Student: A loop leucine sits amid the nonpolar side chains of this site, with several acidic residues nearby. The target is a HIT domain-containing protein from Corynebacterium, and the binder is a nanobody, numbered sequentially along its chain.

Target: MASVFSKIINGELPARFVYRDETCVAFLSIEPLRYGHTLVVPIEEVDKWTDLDPQTWAHLNEVALEIGGAIKTAFNTPRTGYIIAGFDVPHTHIHLFPTEKMEEYDFAKAFDADNTDDAAMDEAAARIRQHLGCNEEGFREED

Starting nanobody: EVQLVESGGGLVQAGGSLRLSCVASGITKLPLLLAWYRQPPGNERDWVATIYGKYTKYADSVKGRFTVSRDNAKNTLYLQMNSLEPEDTATYYCWDELRNIWGQGTLVTVSS

Here is the predicted structure of the unmutated complex.
């Protein structure tokens, strides 16, 4: 049974993509800790990050580094948070989110999907894409 | 343990309406990805509708007649069924796709 993230990757479910290549995608969380909260996800459906092929793991983190930098700049926060949890969706995903305080590392305080402001979500995705040079589908554009 | 319980089924005349409910228990928050399926007598289960956050999608056979919605305060998923037809007769199930948990089903019979 395909995970919710595989369904997003395959186009069966919607998402606000900010990055895409042959190995992975990145899109906004619909339950963000803060606007700009992004998930970096391998296309290959592997539950635990410790079971990933090493080359895939390395690539995910190269992408996470670039997106993390874009998030910090786009949202003007002193840090980008980085979490791997993995208890809810059995598909590896790296959480990246703009952050100013340790107290923001608390999934219980995340927005419910029903309570997000769509304009703020769209703006957040657009800011990240602009810093990455990516289109709305997440693909890199030519300079 | 997460449980899903459907209700609201019954006998209705063609052209009528029913509202089905699916109450989730054993969790503090309604799952993000939920679906309605139906099983006509003697047939396989067919997909009816999906809800994912704010996103909804419907089978072609029910578009414009059925509406899926959620009430997070009540941990309840709804299926509003309008303009019912005899071919809508089925046992209706809700499904938590991520946990692969099904409800027990609620029977809807649409008389001609």
């Amino acid at each position: 049974m395909a995970s919710v993230f595989s369904k997003i990757i395959n186009g069966e479910l919607p998402a606000r993509f900010v990055y895409r290549d042959e190995t992975c995608v990145a899109f906004l969380s619909i339950e963000p800790l803060r606007y700009g909260h992004t998930l970096v996800v391998p296309i290959e459906e592997v539950d635990k990050w410790t079971d990933l092929d090493p080359q895939t793991w390395a690539h995910l983190n190269e992408v996470a580094l670039e997106i993390g930098g874009a998030i910090k700049t786009a949202f003007n926060t002193p840090r980008t948070g980085y979490i791997i949890a993995g208890f809810d969706v059995p598909h590896t995903h790296i959480h990246l989110f703009p952050t100013e305080k340790m107290e923001e590392y608390d999934f219980a305080k995340a927005f419910d999907a029903d309570n997000t402001d769509d304009a703020a979500m769209d703006e957040a995705a657009a800011r990240i894409r602009q810093h990455l040079g990516c289109n709305e589908e997440g693909f890199r554009e030519e300079d | 343990e997460v449980q899903l319980v459907e209700s609201g089924g019954g006998l209705v005349q063609a052209g009528g309406s029913l509202r089905l409910s699916c109450v989730a228990s054993g969790i503090t928050k309604l799952p993000l990805l939920l679906a309605w399926y139906r099983q006509p007598p003697g047939n396989e289960r067919d997909w009816v509708a999906t809800i994912y956050g704010k996103y909804t999608k419907y089978a072609d056979s029910v578009k414009g007649r059925f509406t899926v919605s959620r009430d997070n305060a009540k941990n309840t998923l709804y299926l509003q069924m309008n303009s019912l037809e005899p071919e809508d007769t089925a046992t209706y199930y809700c499904w938590d796709e991520l946990r692969n948990i099904w409800g027990q089903g609620t029977l809807v019979t649409v008389s001609s």

Tutor: That is the target's Leu13, covered by the binder's Leu33, Tyr52 and Tyr55. Every structure here, and every gain, loss or tie, is a computational estimate rather than a measurement.

Student: The binder's Tyr55, in CDR2, rests on target Leu13 and Pro14. Can a mutant with valine in its place out-bind the starting design?

Tutor: No, it is predicted to fall short. Valine keeps Pro14 but loses Leu13, probably because it is too short to span both.

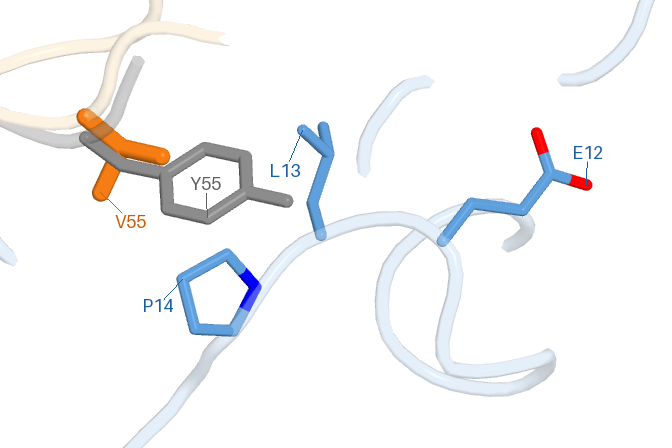
Valine in place of Tyr55, with the old side chain gray, the new one orange, and target Glu12, Leu13 and Pro14 blue. The close-ups each come from a single predicted structure, whose polar contacts are dashed; the text goes by what most predictions agree on, which may be fewer bonds.

Student: In CDR1, Lys29 forms salt bridges with target Glu31 and Asp112, and Leu32 touches target Ile30 and Glu31. CDR2's Lys54 meets target Asp114, Thr116 and Asp118. Does tyrosine in place of Lys29, with histidines in place of Leu32 and Lys54, strengthen or weaken binding?

Tutor: It is predicted to weaken it greatly, and no reliable pose emerges. Removing both lysines plausibly costs attraction to those acidic residues.

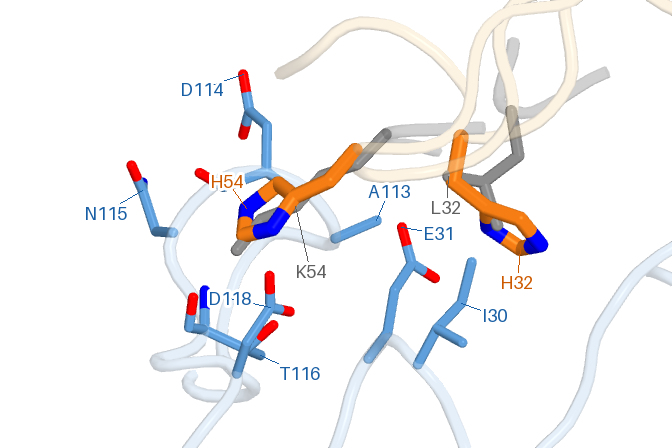
Histidines in place of Lys54 and Leu32, near target Ile30, Glu31, Asp114 and Asp118.

Student: CDR1's Pro31 has no steady target contact. Does aspartate in its place improve the fit?

Tutor: Yes, predicted binding improves, making this the running best. Asp31 has no steady contact either, but binder Lys54 adds contact with target Ala113 and a hydrogen bond to Thr116. The effect may be indirect, through loop shape.

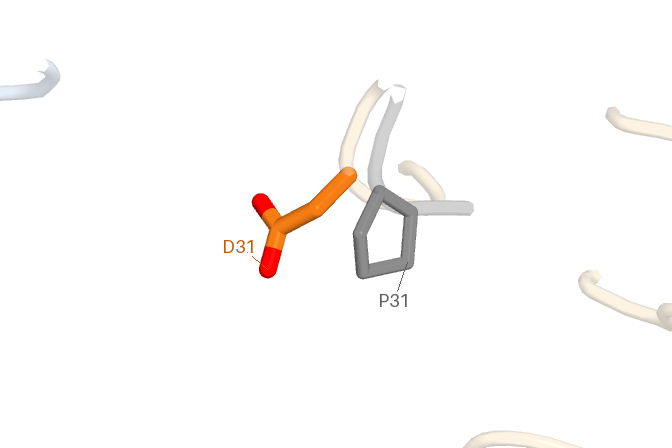
Aspartate in place of the binder's Pro31.

Student: CDR2's Tyr52 lies against target Val4, Ile8, Leu13 and Ile30, Tyr55 covers Leu13 and Pro14, and CDR3's Leu98 grazes target Asp88. With leucine, lysine and tyrosine in their respective places, is the binder stronger or weaker?

Tutor: Much weaker in the prediction, with no dependable placement. Losing both rings from the nonpolar patch may be responsible.

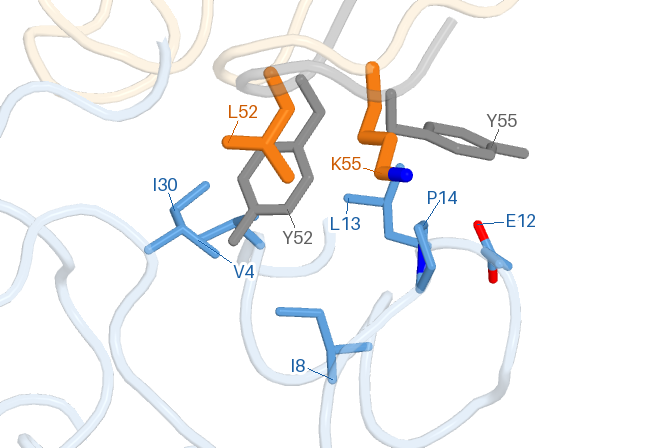
Leucine and lysine in place of Tyr52 and Tyr55, near target Val4, Leu13 and Pro14.

Student: Could tyrosine in place of Lys29, leucine in place of Tyr52 and phenylalanine in place of CDR3's Glu97 weaken the interaction? Tyr52 covers that patch, Lys29 pairs with its acids, and Glu97 pairs with target Lys7.

Tutor: Yes, a large loss is predicted, and the pose is uncertain. Salt bridges and a ring are removed together, so no single substitution takes the blame.

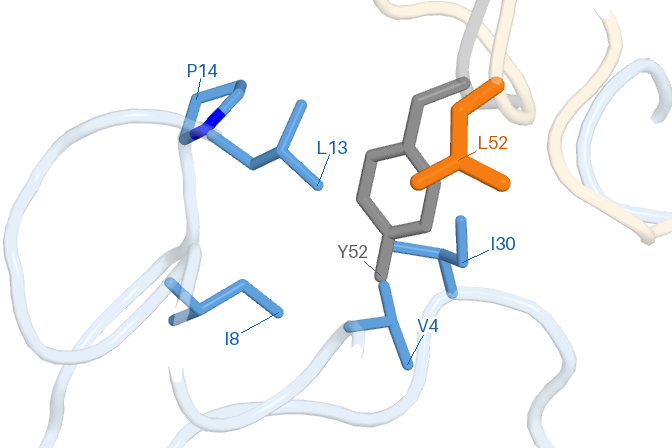
Leucine in place of Tyr52, laid onto the earlier pose beside target Val4, Leu13 and Ile30.

Student: Tyr55 covers target Leu13 and Pro14, CDR3's Trp95 touches target Met1, and Leu98 grazes Asp88. What would you anticipate from phenylalanine, tyrosine and methionine in their respective places?

Tutor: A predicted improvement, and all three join Asp31 in the running best. Phe55 keeps both partners, Tyr95 only brushes Met1, and Met98 skims target Val4, Asp88 and Val89. These contacts don't explain the gain.

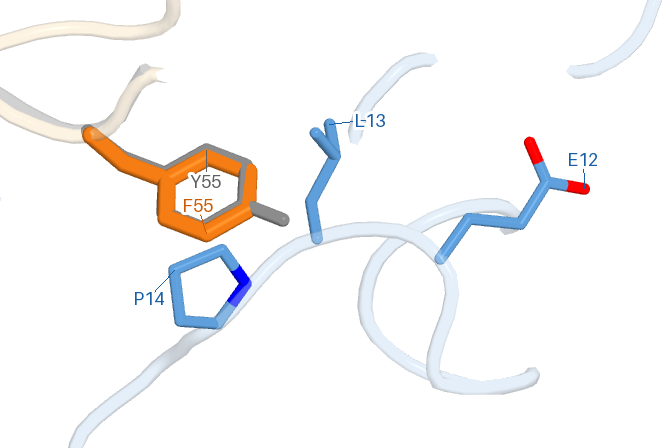
Phenylalanine in place of Tyr55, beside target Glu12, Leu13 and Pro14.

Student: Leu32 touches target Ile30 and Glu31, CDR2's Gly53 skims Ile30, Ala113 and Asp114, and Phe55 covers Leu13 and Pro14. Can a mutant with isoleucine, leucine and tyrosine in their respective places out-bind the running best?

Tutor: No, it is predicted to fall far short, without a trustworthy pose. Leucine may not fit where glycine sits, though that substitution isn't isolated.

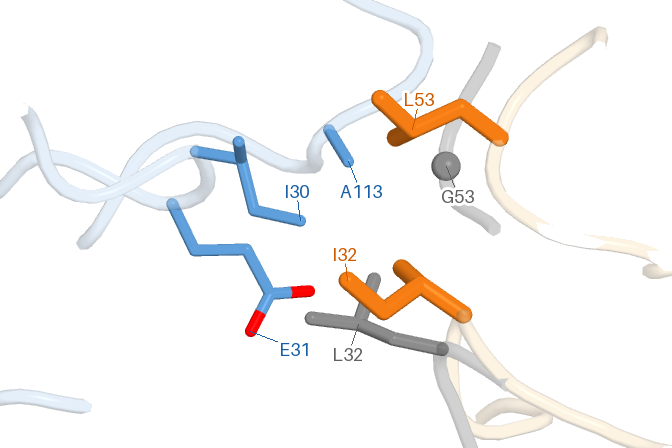
Isoleucine and leucine in place of Leu32 and Gly53, near target Ile30, Glu31 and Ala113.

Student: CDR1's Leu33 touches target Val4, Lys7 and Leu13, Phe55 covers Leu13 and Pro14, and Tyr95 brushes Met1. Does methionine in place of Leu33, with tryptophans in place of the other two, strengthen or weaken binding?

Tutor: It is predicted to weaken it. All three keep their partners, while binder Tyr52 loses target Ile8. The extra bulk may shift the fit.

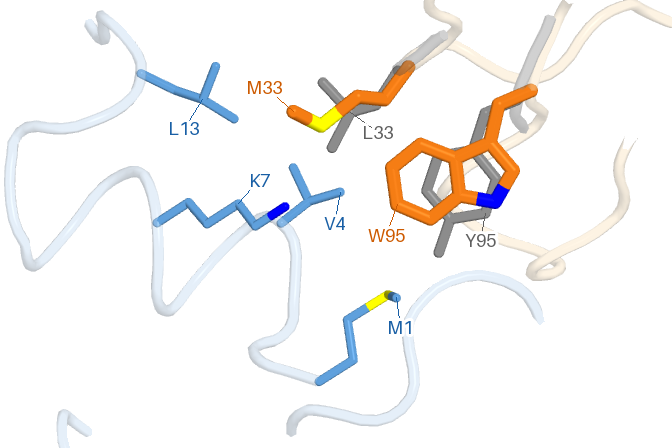
Methionine and tryptophan in place of Leu33 and Tyr95, near target Met1, Val4, Lys7 and Leu13.

Student: Does leucine in place of Phe55, over target Leu13 and Pro14, improve complementarity?

Tutor: No, predicted binding worsens sharply. Like valine, leucine holds Pro14 but loses Leu13, suggesting that a nonpolar side chain here also needs a ring's reach.

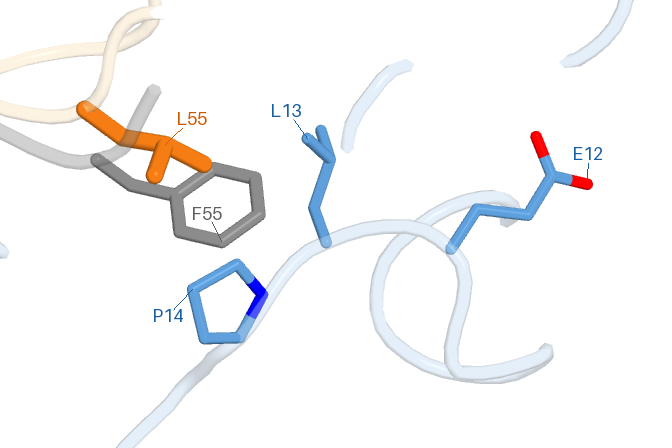
Leucine in place of Phe55, beside target Glu12, Leu13 and Pro14.

Student: Binder Asp31 has no steady partner, Tyr95 brushes target Met1, and Met98 skims Val4, Asp88 and Val89. With tyrosine, tryptophan and leucine in their respective places, is the mutant stronger or weaker?

Tutor: Far weaker, by prediction. Trp95 rests on Met1, Leu98 on Val89, and Tyr31 finds no lasting partner. The contacts leave the drop unexplained.

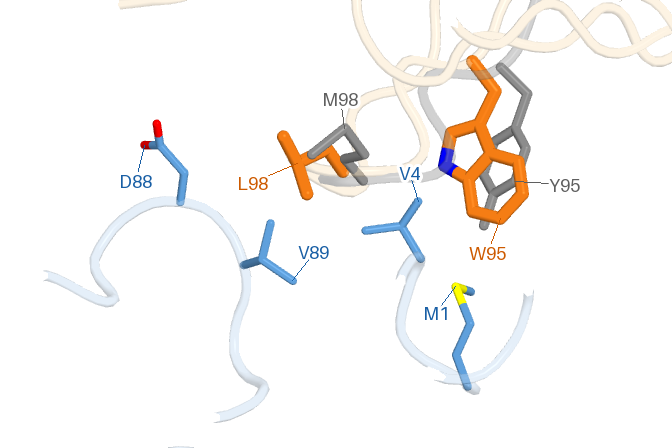
Leucine and tryptophan in place of Met98 and Tyr95, near target Met1, Val4, Asp88 and Val89.

Student: Lys29 pairs with target Glu31 and Asp112, Phe55 covers Leu13 and Pro14, and Met98 makes those glancing contacts. Could threonine, isoleucine and tryptophan in their respective places weaken the interaction?

Tutor: Yes, it is expected to weaken greatly, with no convincing pose. Losing both the charge at 29 and the ring at 55 is a plausible cause.

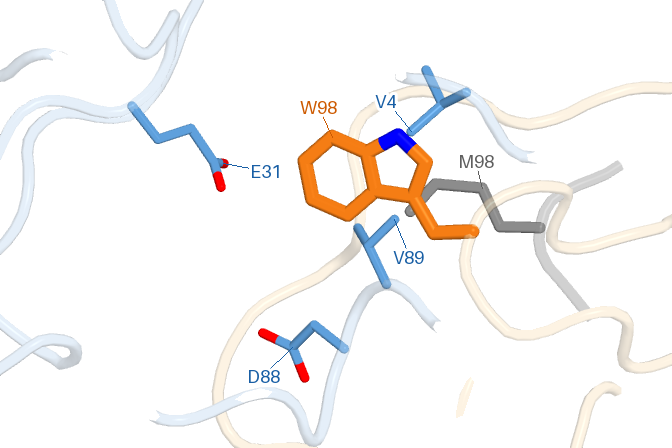
Tryptophan in place of Met98, near target Val4, Glu31, Asp88 and Val89.

Student: What would you anticipate from arginine in place of Tyr52, which touches target Val4, Ile8, Leu13 and Ile30?

Tutor: A predicted decline. Arginine retains only Val4 and Ile30, and a flexible, charged chain probably suits this greasy surface poorly.

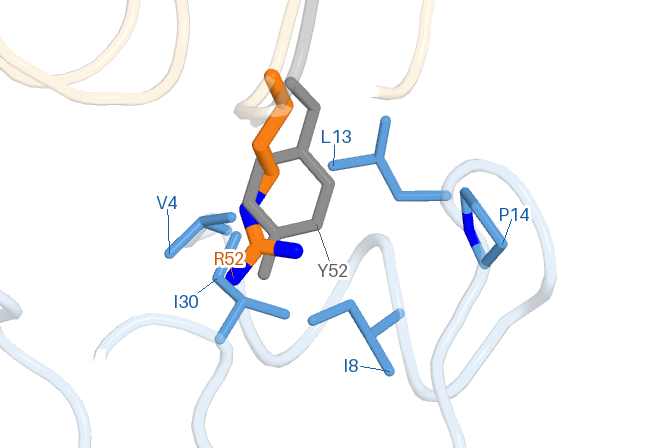
Arginine in place of Tyr52, among target Val4, Ile8, Leu13 and Ile30.

Student: Lys29 pairs with the target's acids, while Tyr52 and Phe55 cover its nonpolar patch. Can a mutant with leucine, glutamate and aspartate in their respective places out-bind the running best?

Tutor: No, it is predicted to fall far short, and its placement is unresolved. Burying carboxylates against hydrocarbon is costly, which likely compounds the loss of the lysine.

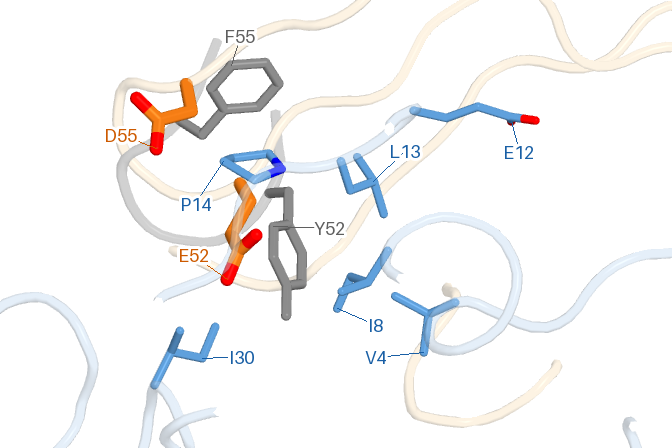
Glutamate and aspartate in place of Tyr52 and Phe55, near target Glu12, Leu13, Pro14 and Ile30.

Student: Leu32 touches target Ile30 and Glu31. Does tyrosine in its place strengthen or weaken binding?

Tutor: It is predicted to strengthen it, so Tyr32 joins the running best. It keeps both partners and reaches target Ala113, while the binder's framework Arg70 gains a salt bridge with target Asp114. The longer side chain seems to span two target loops.

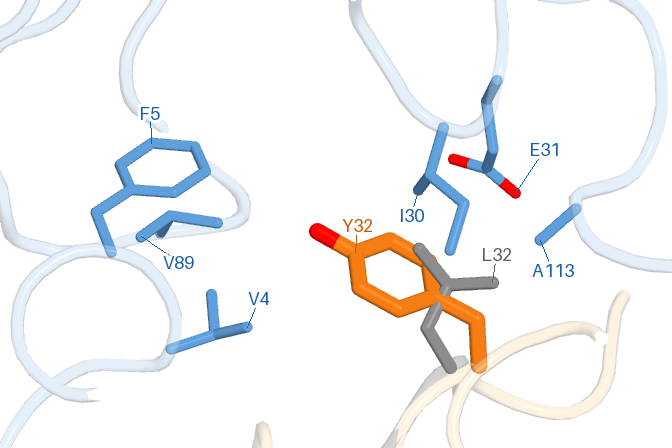
Tyrosine in place of Leu32, near target Ile30, Glu31 and Ala113.

Student: Met98 now rests on target Val4. Does tyrosine in its place improve complementarity?

Tutor: No, predicted binding worsens. Tyrosine touches target Asp88 and Val89 and hydrogen-bonds to Asp88, but leaves Val4. The new bond may not repay the cost of displacing water.

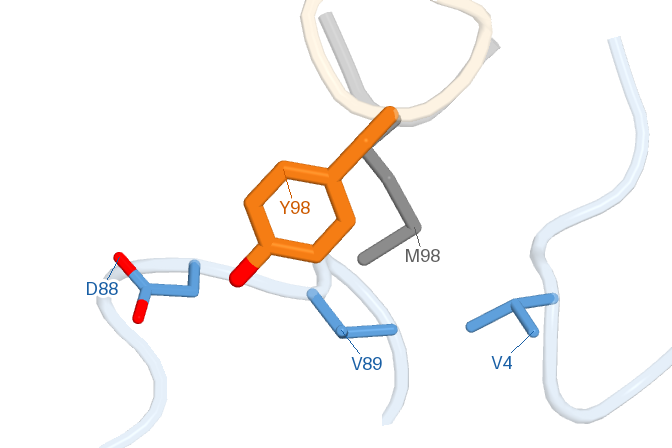
Tyrosine in place of Met98, near target Val4, Asp88 and Val89.

Student: Tyr52 now touches target Val4, Leu13, Pro14 and Ile30. With methionine in its place, is the binder stronger or weaker?

Tutor: Weaker, as modelled. Methionine keeps all but Val4, and presumably covers the patch less well than a broad ring.

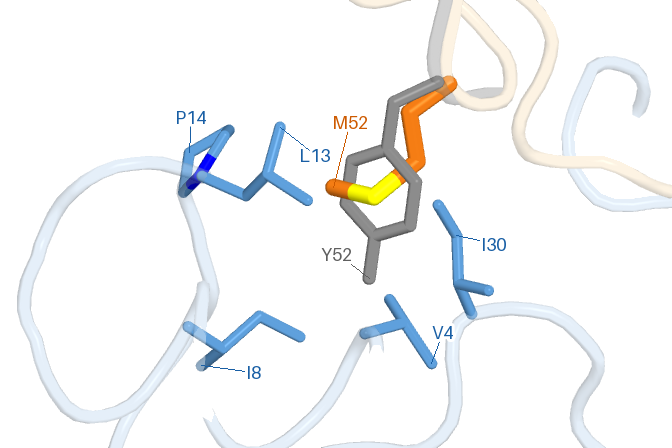
Methionine in place of Tyr52, among target Val4, Leu13, Pro14 and Ile30.

Student: Could phenylalanine in place of Tyr52, on that same patch, weaken the interaction?

Tutor: Unlikely; predicted binding stays similar, and the running best keeps Tyr52. Phenylalanine retains those partners and adds target Ile8, suggesting that the ring matters more than the hydroxyl.

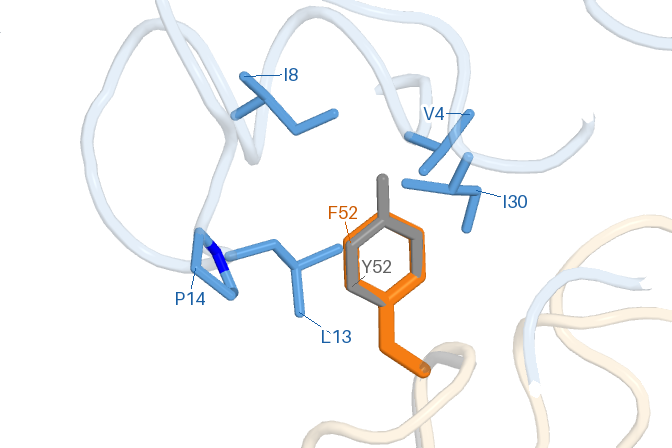
Phenylalanine in place of Tyr52, among target Val4, Ile8, Leu13, Pro14 and Ile30.

Student: Which design comes out best overall?

Tutor: The one carrying Asp31, Tyr32, Phe55, Tyr95 and Met98. It is predicted to bind far better than the start, with a confidently modelled interface.

Its sequence: EVQLVESGGGLVQAGGSLRLSCVASGITKLDYLLAWYRQPPGNERDWVATIYGKFTKYADSVKGRFTVSRDNAKNTLYLQMNSLEPEDTATYYCYDEMRNIWGQGTLVTVSS

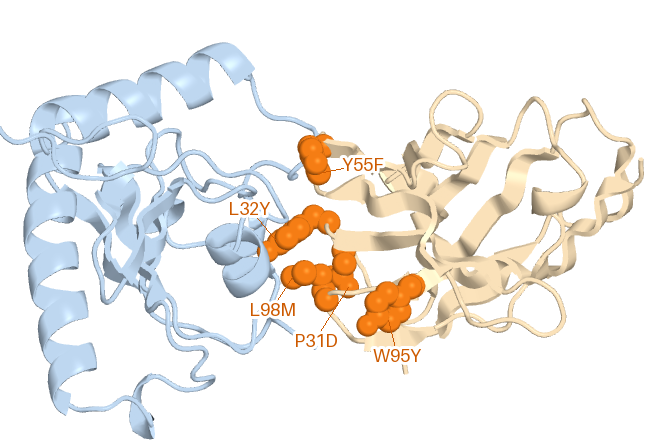
The final complex, with the target pale blue, the binder pale orange and the substituted side chains as orange spheres.

Student: So what does this target want from a binder?

Tutor: The predictions favor tyrosine or phenylalanine at binder positions 52 and 55, over the target's nonpolar patch of Val4, Leu13, Pro14 and Ile30, and tyrosine at 32, reaching from target Ile30 to Ala113. Around that core, the favored design matches charges: binder Lys29, Lys54 and Arg70 face target acids, and binder Glu97 faces target Lys7, though none is tested alone. Aspartate is favored at binder position 31 despite lacking steady contact, while Tyr95 and Met98 arrive only as part of a group.

The predictions argue against aliphatic or charged replacements for the rings at 52 and 55, tyrosine at 98, and combinations that remove several established contacts at once.